User: How does a nanobody grip a site made of exposed hydrophobic side chains, loop backbone and scattered acidic groups? The target is a bacterial Trm112 family protein.

Target sequence: MGNVNLDKDLLAILCCPETKQAVHLADEPLIERLNDQVARGELRNKAGQPVKEKLDGGLIRADRKILYPVRDDIPVMLIDEGIPLEPYL

Starting nanobody: EVQLVESGGGVVQPGGSLRLSCVASRIDFDNYFIAWYRQTPGNQRDWLATIAPDGSTAYADSVKGRFTVSRDNAKNTVYLQMNSLRPEDTALYYCRDWQGGYWGQGTLVTVSS

Predicted complex (target, then binder):
Amino acid sequence: MGNVNLDKDLLAILCCPETKQAVHLADEPLIERLNDQVARGELRNKAGQPVKEKLDGGLIRADRKILYPVRDDIPVMLIDEGIPLEPYL
Amino acid sequence: EVQLVESGGGVVQPGGSLRLSCVASRIDFDNYFIAWYRQTPGNQRDWLATIAPDGSTAYADSVKGRFTVSRDNAKNTVYLQMNSLRPEDTALYYCRDWQGGYWGQGTLVTVSS
């Protein structure tokens, strides 16, 4: 689960800011793979910018195409900071 | 620069009520998740409540039934109505959007006789 502690009732109301689909906590192996890419400078967000900070966790969209970062137990719910997952799955 | 400003804190007796305000200067307020947190000295900030853009709400167990979060999009404001206050609710209260922003100075609530 990583170091993320989000309330269950809170998770139930979160949604993708773009599509309104539900989001769920990403599993630890996915976060580890993404953080390997962060360490290599290779992880890109939807705006094409390098993700420079390690993820504590993530909120994966129901269709599993986008992940929104969680840092310090704060979800980053910005469309452009979403991480397209296909290159890394 | 702080883009959310908390206000409405004060001193109140146990069992009392206060309404806190969180005023945003951003024009896209309607699309923001807004959350309330509180912090006591020497501790991390505790999440209390969140209101989603569609008006859905979630609360921490410690405040359910006593606190109500609401929003007035015409005024770019989120409110936290705090009822049945207890001494353990004494804290510095913060609001935060999850699309960006920084922690502000907060608004102090003191519950004591």

Expert: It has to cover the nonpolar surface without burying charges or polar groups that have no partner. All the structures and binding outcomes here come from computation, and none is a measurement. Numbering is sequential along each chain, with no antibody scheme. The baseline means the best design so far.

User: Would a variant with Gln99 to Trp, in CDR3, be preferred over the starting design?

Expert: Yes, it is predicted to bind better and becomes the baseline. Gln99 rests on target Leu78, whereas Trp99 lies against target Cys15, Cys16, Pro17 and Lys20 and hydrogen bonds to the Cys15 backbone. Covering this loop with a broad ring seems to outweigh the loss of a backbone hydrogen bond between binder Trp98 and target Met77.

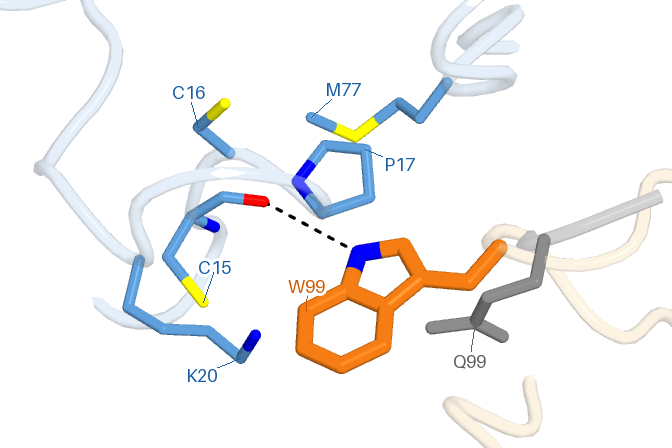
Gln99 to Trp near target Cys15, Cys16, Pro17, Lys20 and Met77, with the old side chain gray, the new one orange and target residues blue. Each close-up shows one of several predicted models, with close polar atoms joined by dashes; the description keeps to bonds found in a majority of the models.

User: Is the binder improved by Phe33 to Arg, in CDR1?

Expert: It appears not; predicted binding worsens sharply. Phe33 sits against target Ile13 and Leu14, while the Arg variant has no reliable pose. A charge is probably a poor match for those hydrocarbon side chains.

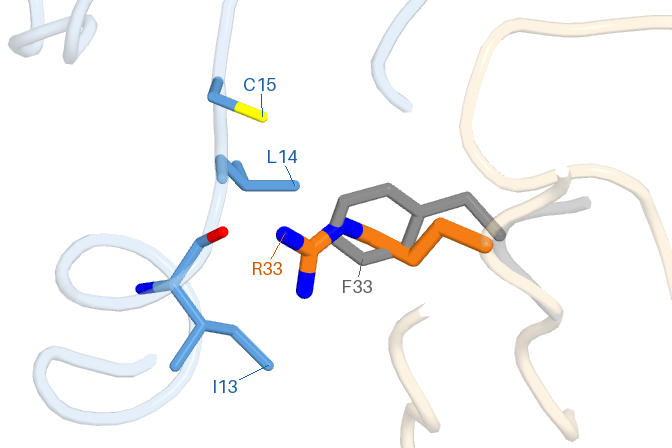
Phe33 to Arg, overlaid on the earlier pose, with target Ile13, Leu14 and Cys15.

User: Good or bad for binding: Trp98 to Met, in CDR3?

Expert: Good, by prediction, so it is carried forward. Trp98 touches target Leu10, Leu14 and Pro75, and Met keeps only Pro75. However, binder Phe33 now reaches target Cys15, Trp99 reaches target Met77, and Arg96 hydrogen bonds to the target's Pro75 backbone. The slimmer side chain may let its neighbours settle closer.

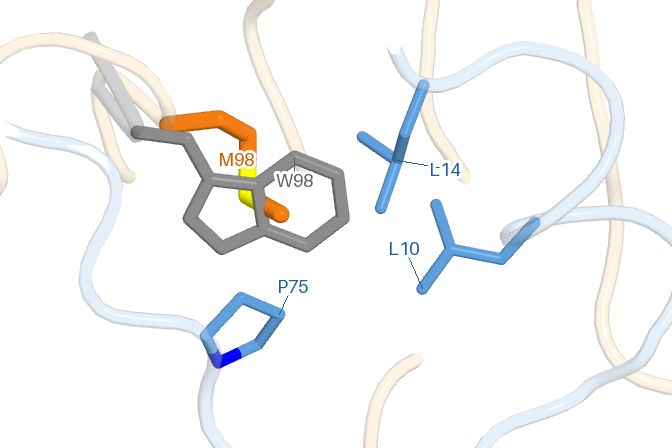
Trp98 to Met, with target Leu10, Leu14 and Pro75.

User: Is binding preserved, improved or reduced following Phe33 to Tyr together with Trp99 to Asn?

Expert: Greatly reduced, in the model. Tyr33 hydrogen bonds to the backbone of target Ile13 and Cys15, but Asn99 gives up tryptophan's hold on the Cys15 loop and only grazes target Pro17, Met77 and Leu78. The lost ring is a plausible cause, though this pair cannot separate the two effects.

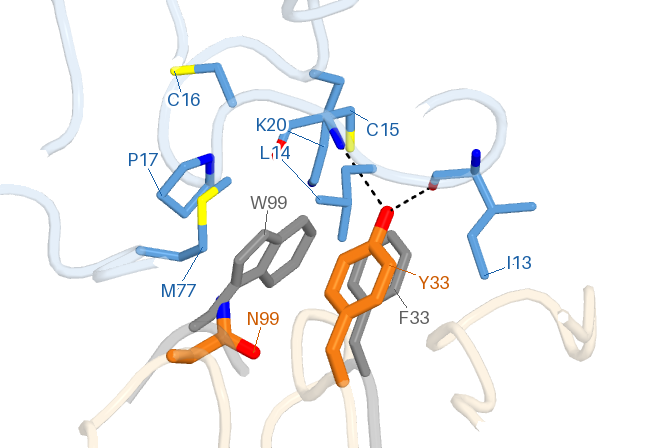
Phe33 to Tyr and Trp99 to Asn, with target Ile13 through Pro17, Lys20 and Met77.

User: Would Asp30 to Glu, in CDR1, be preferred over the baseline?

Expert: No; neither is predicted to bind better, so the baseline stays. Neither acid makes steady contact with the target, so the extra length has little to act on.

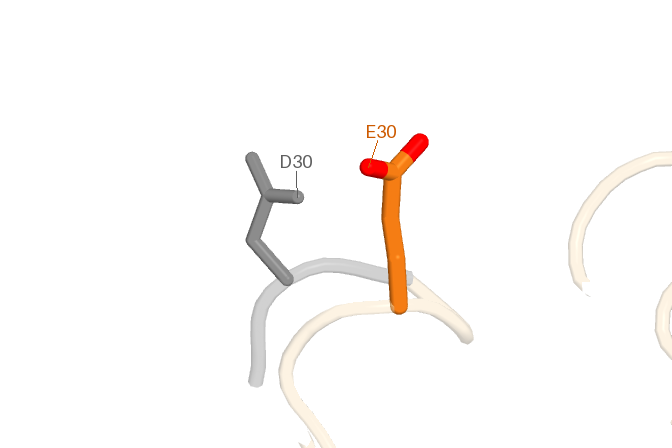
Asp30 to Glu, with no target residue close enough to draw.

User: Does Gly100 to Ala, in CDR3, improve the binder?

Expert: It appears not; computed binding worsens. Both residues only brush target Leu78, but neighbouring Trp99 loses its contact with target Cys16. Glycine allows backbone shapes that other residues resist, and the loop may need one to position the ring.

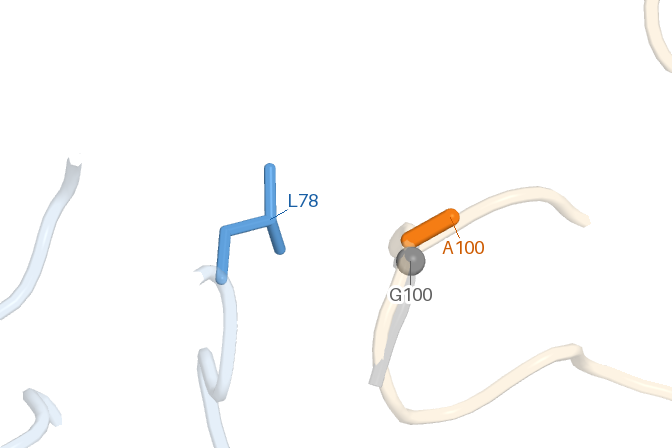
Gly100 to Ala, with target Leu78.

User: Is Ser56 to Ala, in CDR2, good or bad for binding?

Expert: Neither, according to the prediction, and Ser stays. Both side chains merely skim target Ile13, so the hydroxyl seems to contribute little.

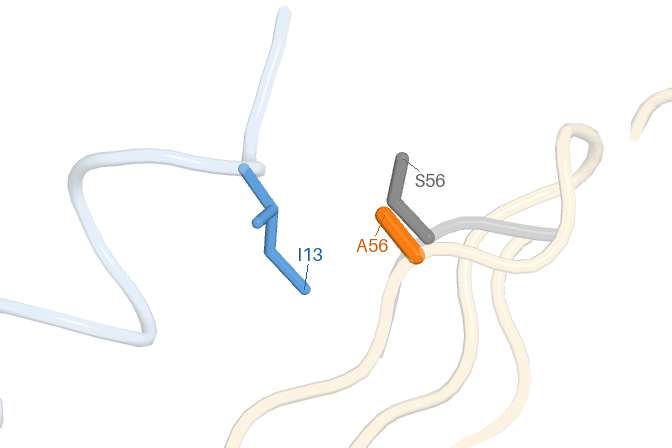
Ser56 to Ala, with target Ile13.

User: Following Gly100 to Ile, is binding preserved, improved or reduced?

Expert: It is predicted to be much reduced. Despite its size, Ile still only grazes target Leu78, while binder Trp99 loses target Cys15 and Cys16, including the hydrogen bond. A branched residue probably reshapes the loop, and a new backbone hydrogen bond from binder Met98 to target Met77 does not compensate.

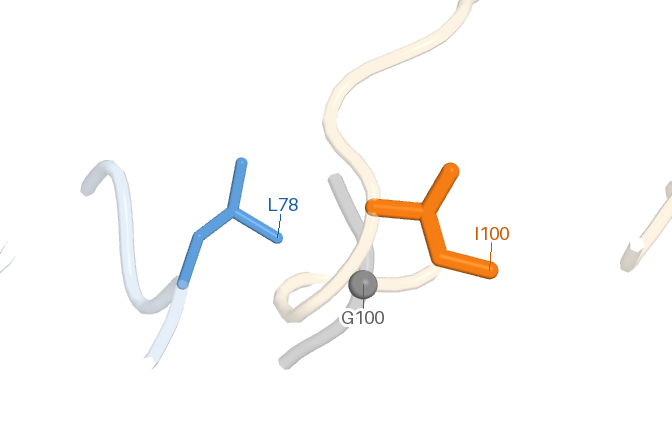
Gly100 to Ile, with target Leu78.

User: Would a variant with Trp99 to His and Gly100 to Tyr be preferred?

Expert: No, the baseline is expected to bind far better. His99 leaves the target's Cys15 loop and lies against target Met77 and Leu78, with Tyr100 also on Leu78. The smaller, more polar ring and the missing glycine could each contribute.

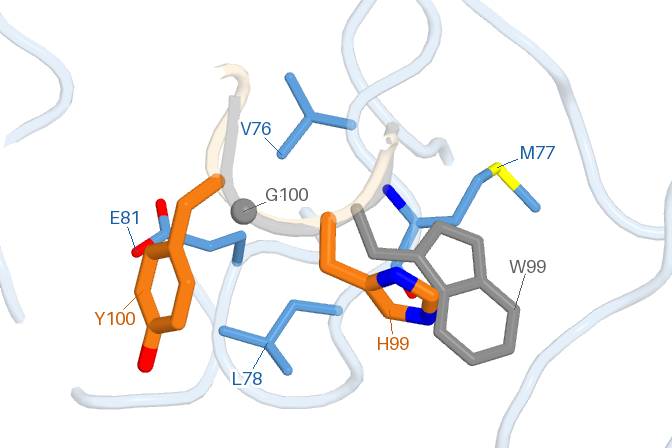
Trp99 to His and Gly100 to Tyr, with target Val76, Met77, Leu78 and Glu81.

User: Is the binder improved by Ala58 to Ile, in CDR2?

Expert: It appears not; modelled binding falls steeply. Ala58 fits against Asp9 and Ile13 in the target's helix, and with Ile no dependable pose emerges. The space probably suits a methyl group and cannot hold a branched side chain.

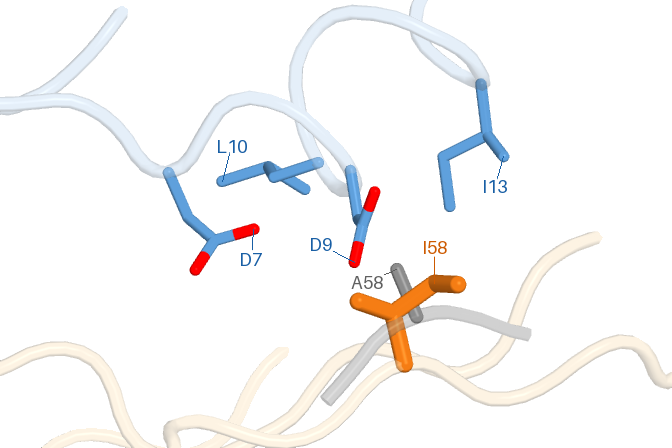
Ala58 to Ile, with target Asp7, Asp9, Leu10 and Ile13.

User: Good or bad: Trp99 to Asn on its own?

Expert: Very bad, by prediction. Asn99 hydrogen bonds to the backbone of target Met77 and Leu78 but abandons Cys15, Cys16, Pro17 and Lys20. Those bonds apparently cannot replace the ring's coverage. This mutation suffices for a large loss, so the earlier pair says little about Tyr33.

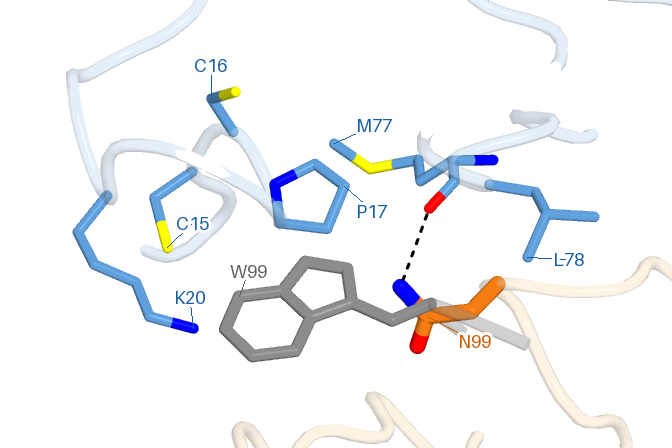
Trp99 to Asn, with target Cys15, Cys16, Pro17, Lys20, Met77 and Leu78.

User: Does Ser56 to Asn preserve, improve or reduce binding?

Expert: Predicted binding is preserved, and the baseline is unchanged. Like Ser, Asn hardly meets target Ile13, which suggests a tolerant edge position. A hydrogen bond appears elsewhere, from binder Gln44 to target Asp72, with no evident benefit.

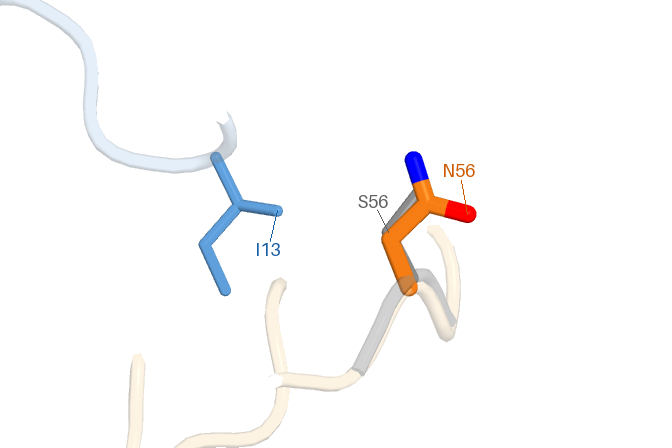
Ser56 to Asn, with target Ile13.

User: Would Gly100 to Asp be preferred over the baseline?

Expert: No, the model strongly favors the baseline. Asp makes only glancing contact with target Leu78, and binder Trp99 loses target Cys16 and the hydrogen bond to Cys15. Small, branched and charged replacements all disturb Trp99, which points to a need for glycine itself.

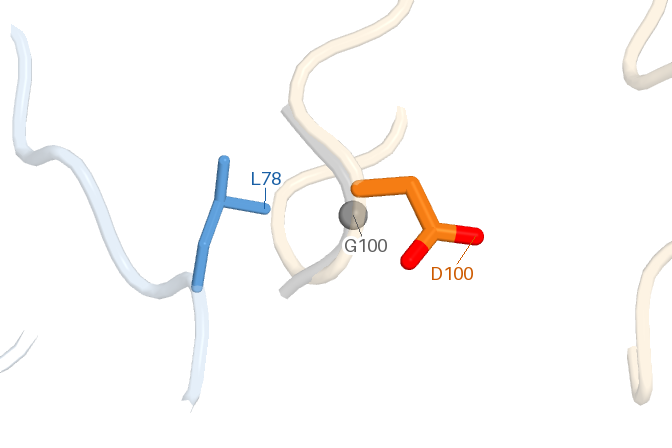
Gly100 to Asp, with target Leu78.

User: Is the binder improved by Gly101 to Phe, in CDR3?

Expert: It appears not; binding is predicted to weaken. Gly101 has no lasting target contact, whereas Phe reaches target Val76, Leu78 and Glu81. Yet binder Trp99 slips off target Cys16, so the added surface may come at the expense of the loop's shape.

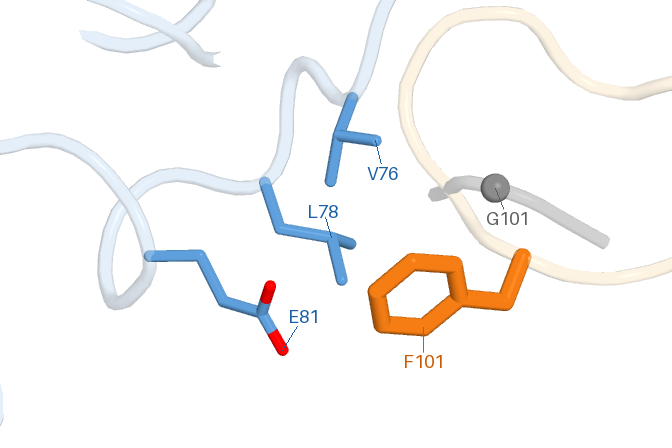
Gly101 to Phe, with target Val76, Leu78 and Glu81.

User: Good or bad for binding: Thr50 to Gly, in CDR2?

Expert: Neither, in the model, and Thr stays. Thr50 lies against target Leu10 and Ile13, while Gly only brushes Ile13. Binder Phe33 and Trp99 also lose target Cys15 and Cys16, respectively, although Ser56 closes on Ile13. The contacts do not explain why this costs so little.

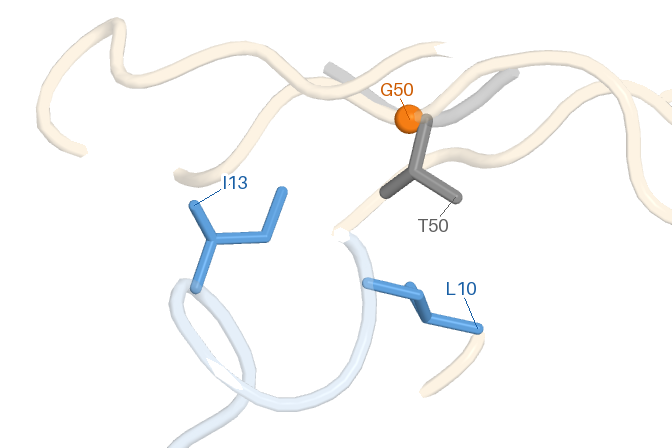
Thr50 to Gly, with target Leu10 and Ile13.

User: Is binding preserved, improved or reduced following Tyr32 to Asp, in CDR1, with Met98 to Leu?

Expert: Improved, by prediction, and both mutations enter the baseline. Position 32 makes no steady contact before or after, while position 98 shifts from target Pro75 to Met77, a suitably nonpolar partner for Leu. In the framework, Tyr37 gains target Ile74 and Gln44 hydrogen bonds to target Asp72. Binder Trp99, though, loses target Cys16, Lys20 and its hydrogen bond to Cys15. Neither mutation is tried alone, so the gain belongs to the pair.

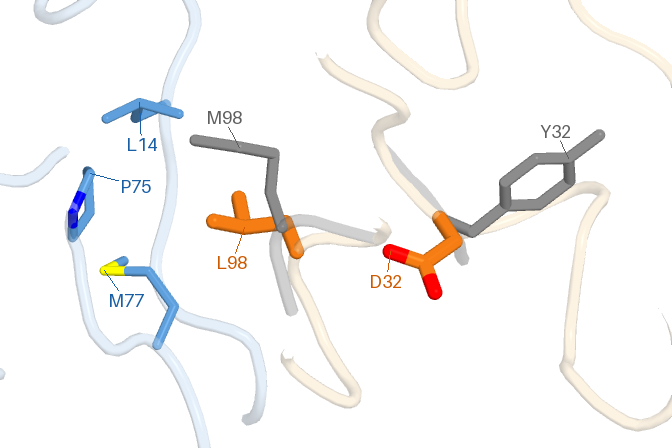
Tyr32 to Asp and Met98 to Leu, with target Leu14, Pro75 and Met77.

User: Would a variant with Leu98 to Trp and Trp99 to Asn be preferred?

Expert: No, the baseline is predicted to bind far better. Its Leu98 touches target Met77 and its Trp99 covers target Cys15, Pro17 and Met77, whereas the variant has no trustworthy pose. Both incoming residues fare worse in earlier comparisons, so both may contribute.

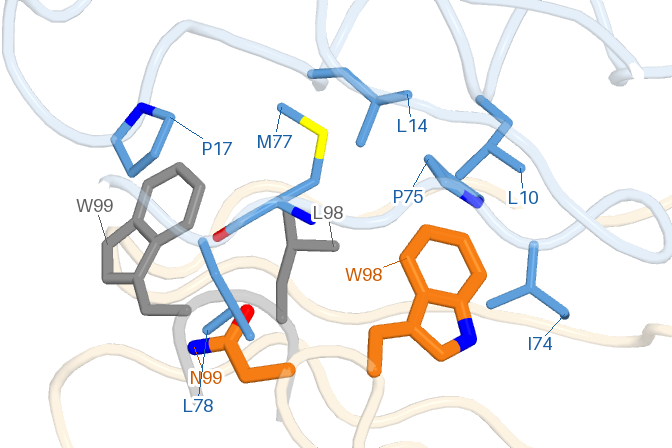
Leu98 to Trp and Trp99 to Asn, with target Leu10, Leu14, Pro17, Ile74, Pro75, Met77 and Leu78.

User: Is the binder improved by Trp99 to Phe?

Expert: It appears so; computed binding improves, and this becomes the baseline. The ring trades target Cys15 and Met77 for Cys16 while keeping Pro17. Phe cannot donate a side-chain hydrogen bond, but Trp has already lost that bond in this background. A compact nonpolar ring may simply fit the loop more closely.

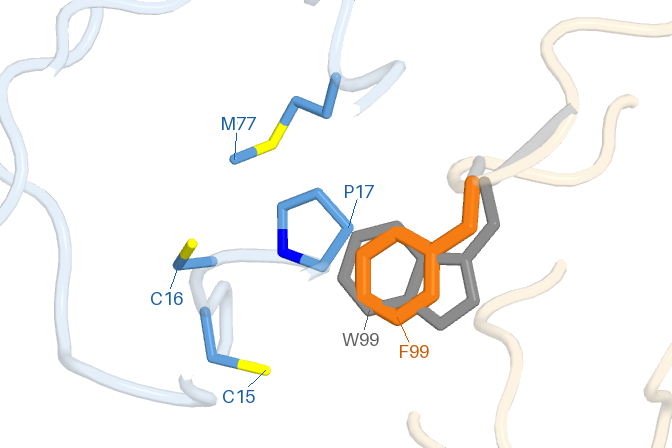
Trp99 to Phe, with target Cys15, Cys16, Pro17 and Met77.

User: Good or bad for binding: Gly101 to Ile?

Expert: Very bad, the model predicts. Ile presses on target Leu78, which Gly only skims, but binder Phe99 loses target Cys16 and picks up Met77. As with Phe101, bulk here seems to draw the ring at 99 out of place.

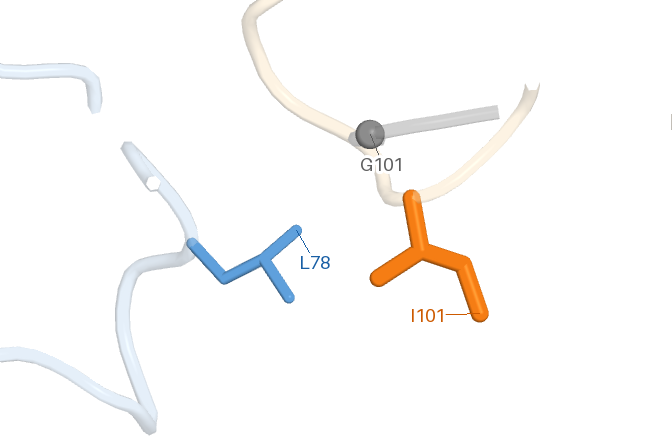
Gly101 to Ile, with target Leu78.

User: Which design comes out best overall?

Expert: The one carrying Tyr32 to Asp, Trp98 to Leu and Gln99 to Phe. It is predicted to bind far better than the start, with a confidently modelled interface.

Final sequence: EVQLVESGGGVVQPGGSLRLSCVASRIDFDNDFIAWYRQTPGNQRDWLATIAPDGSTAYADSVKGRFTVSRDNAKNTVYLQMNSLRPEDTALYYCRDLFGGYWGQGTLVTVSS

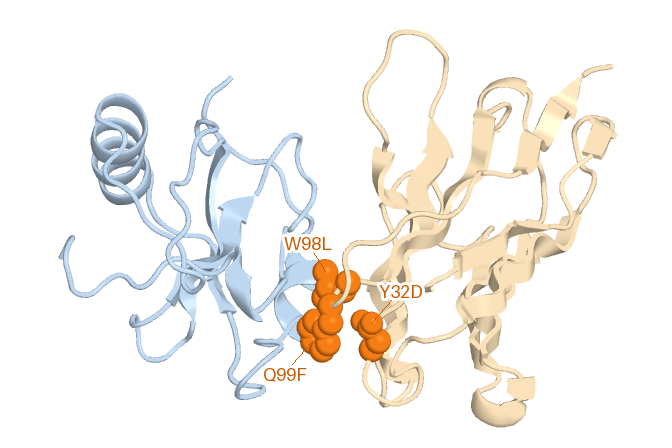
The final complex, with the target pale blue, the binder pale orange and side chains that differ from the start as orange spheres.

User: What does this target want from a binder?

Expert: The predictions favor closely fitted nonpolar side chains. Binder position 99 wants a hydrophobic aromatic against target Cys16 and Pro17, with Phe the best tried. Position 98 favors a slimmer residue than Trp, either Met or, alongside Asp32, Leu. Phe33 covers target Ile13, Leu14 and Cys15, and a small Ala58 fits against the target's helix.

Binder residues left unmutated complete the modelled interface. Trp47 meets target Asp7 and Leu10, and Lys64 forms a salt bridge with target Asp9. Tyr37, Arg96 and Trp103 gather around target Ile74, with Arg96 also bonding to the Pro75 backbone. Binder positions 30, 50 and 56 tolerate the changes tried.

The predictions argue against Arg at 33, bulk at 58, a small polar residue at 99, and replacing Gly100 or Gly101. Extra contact with target Leu78 brings no predicted gain in the variants where the ring at 99 loses its seat.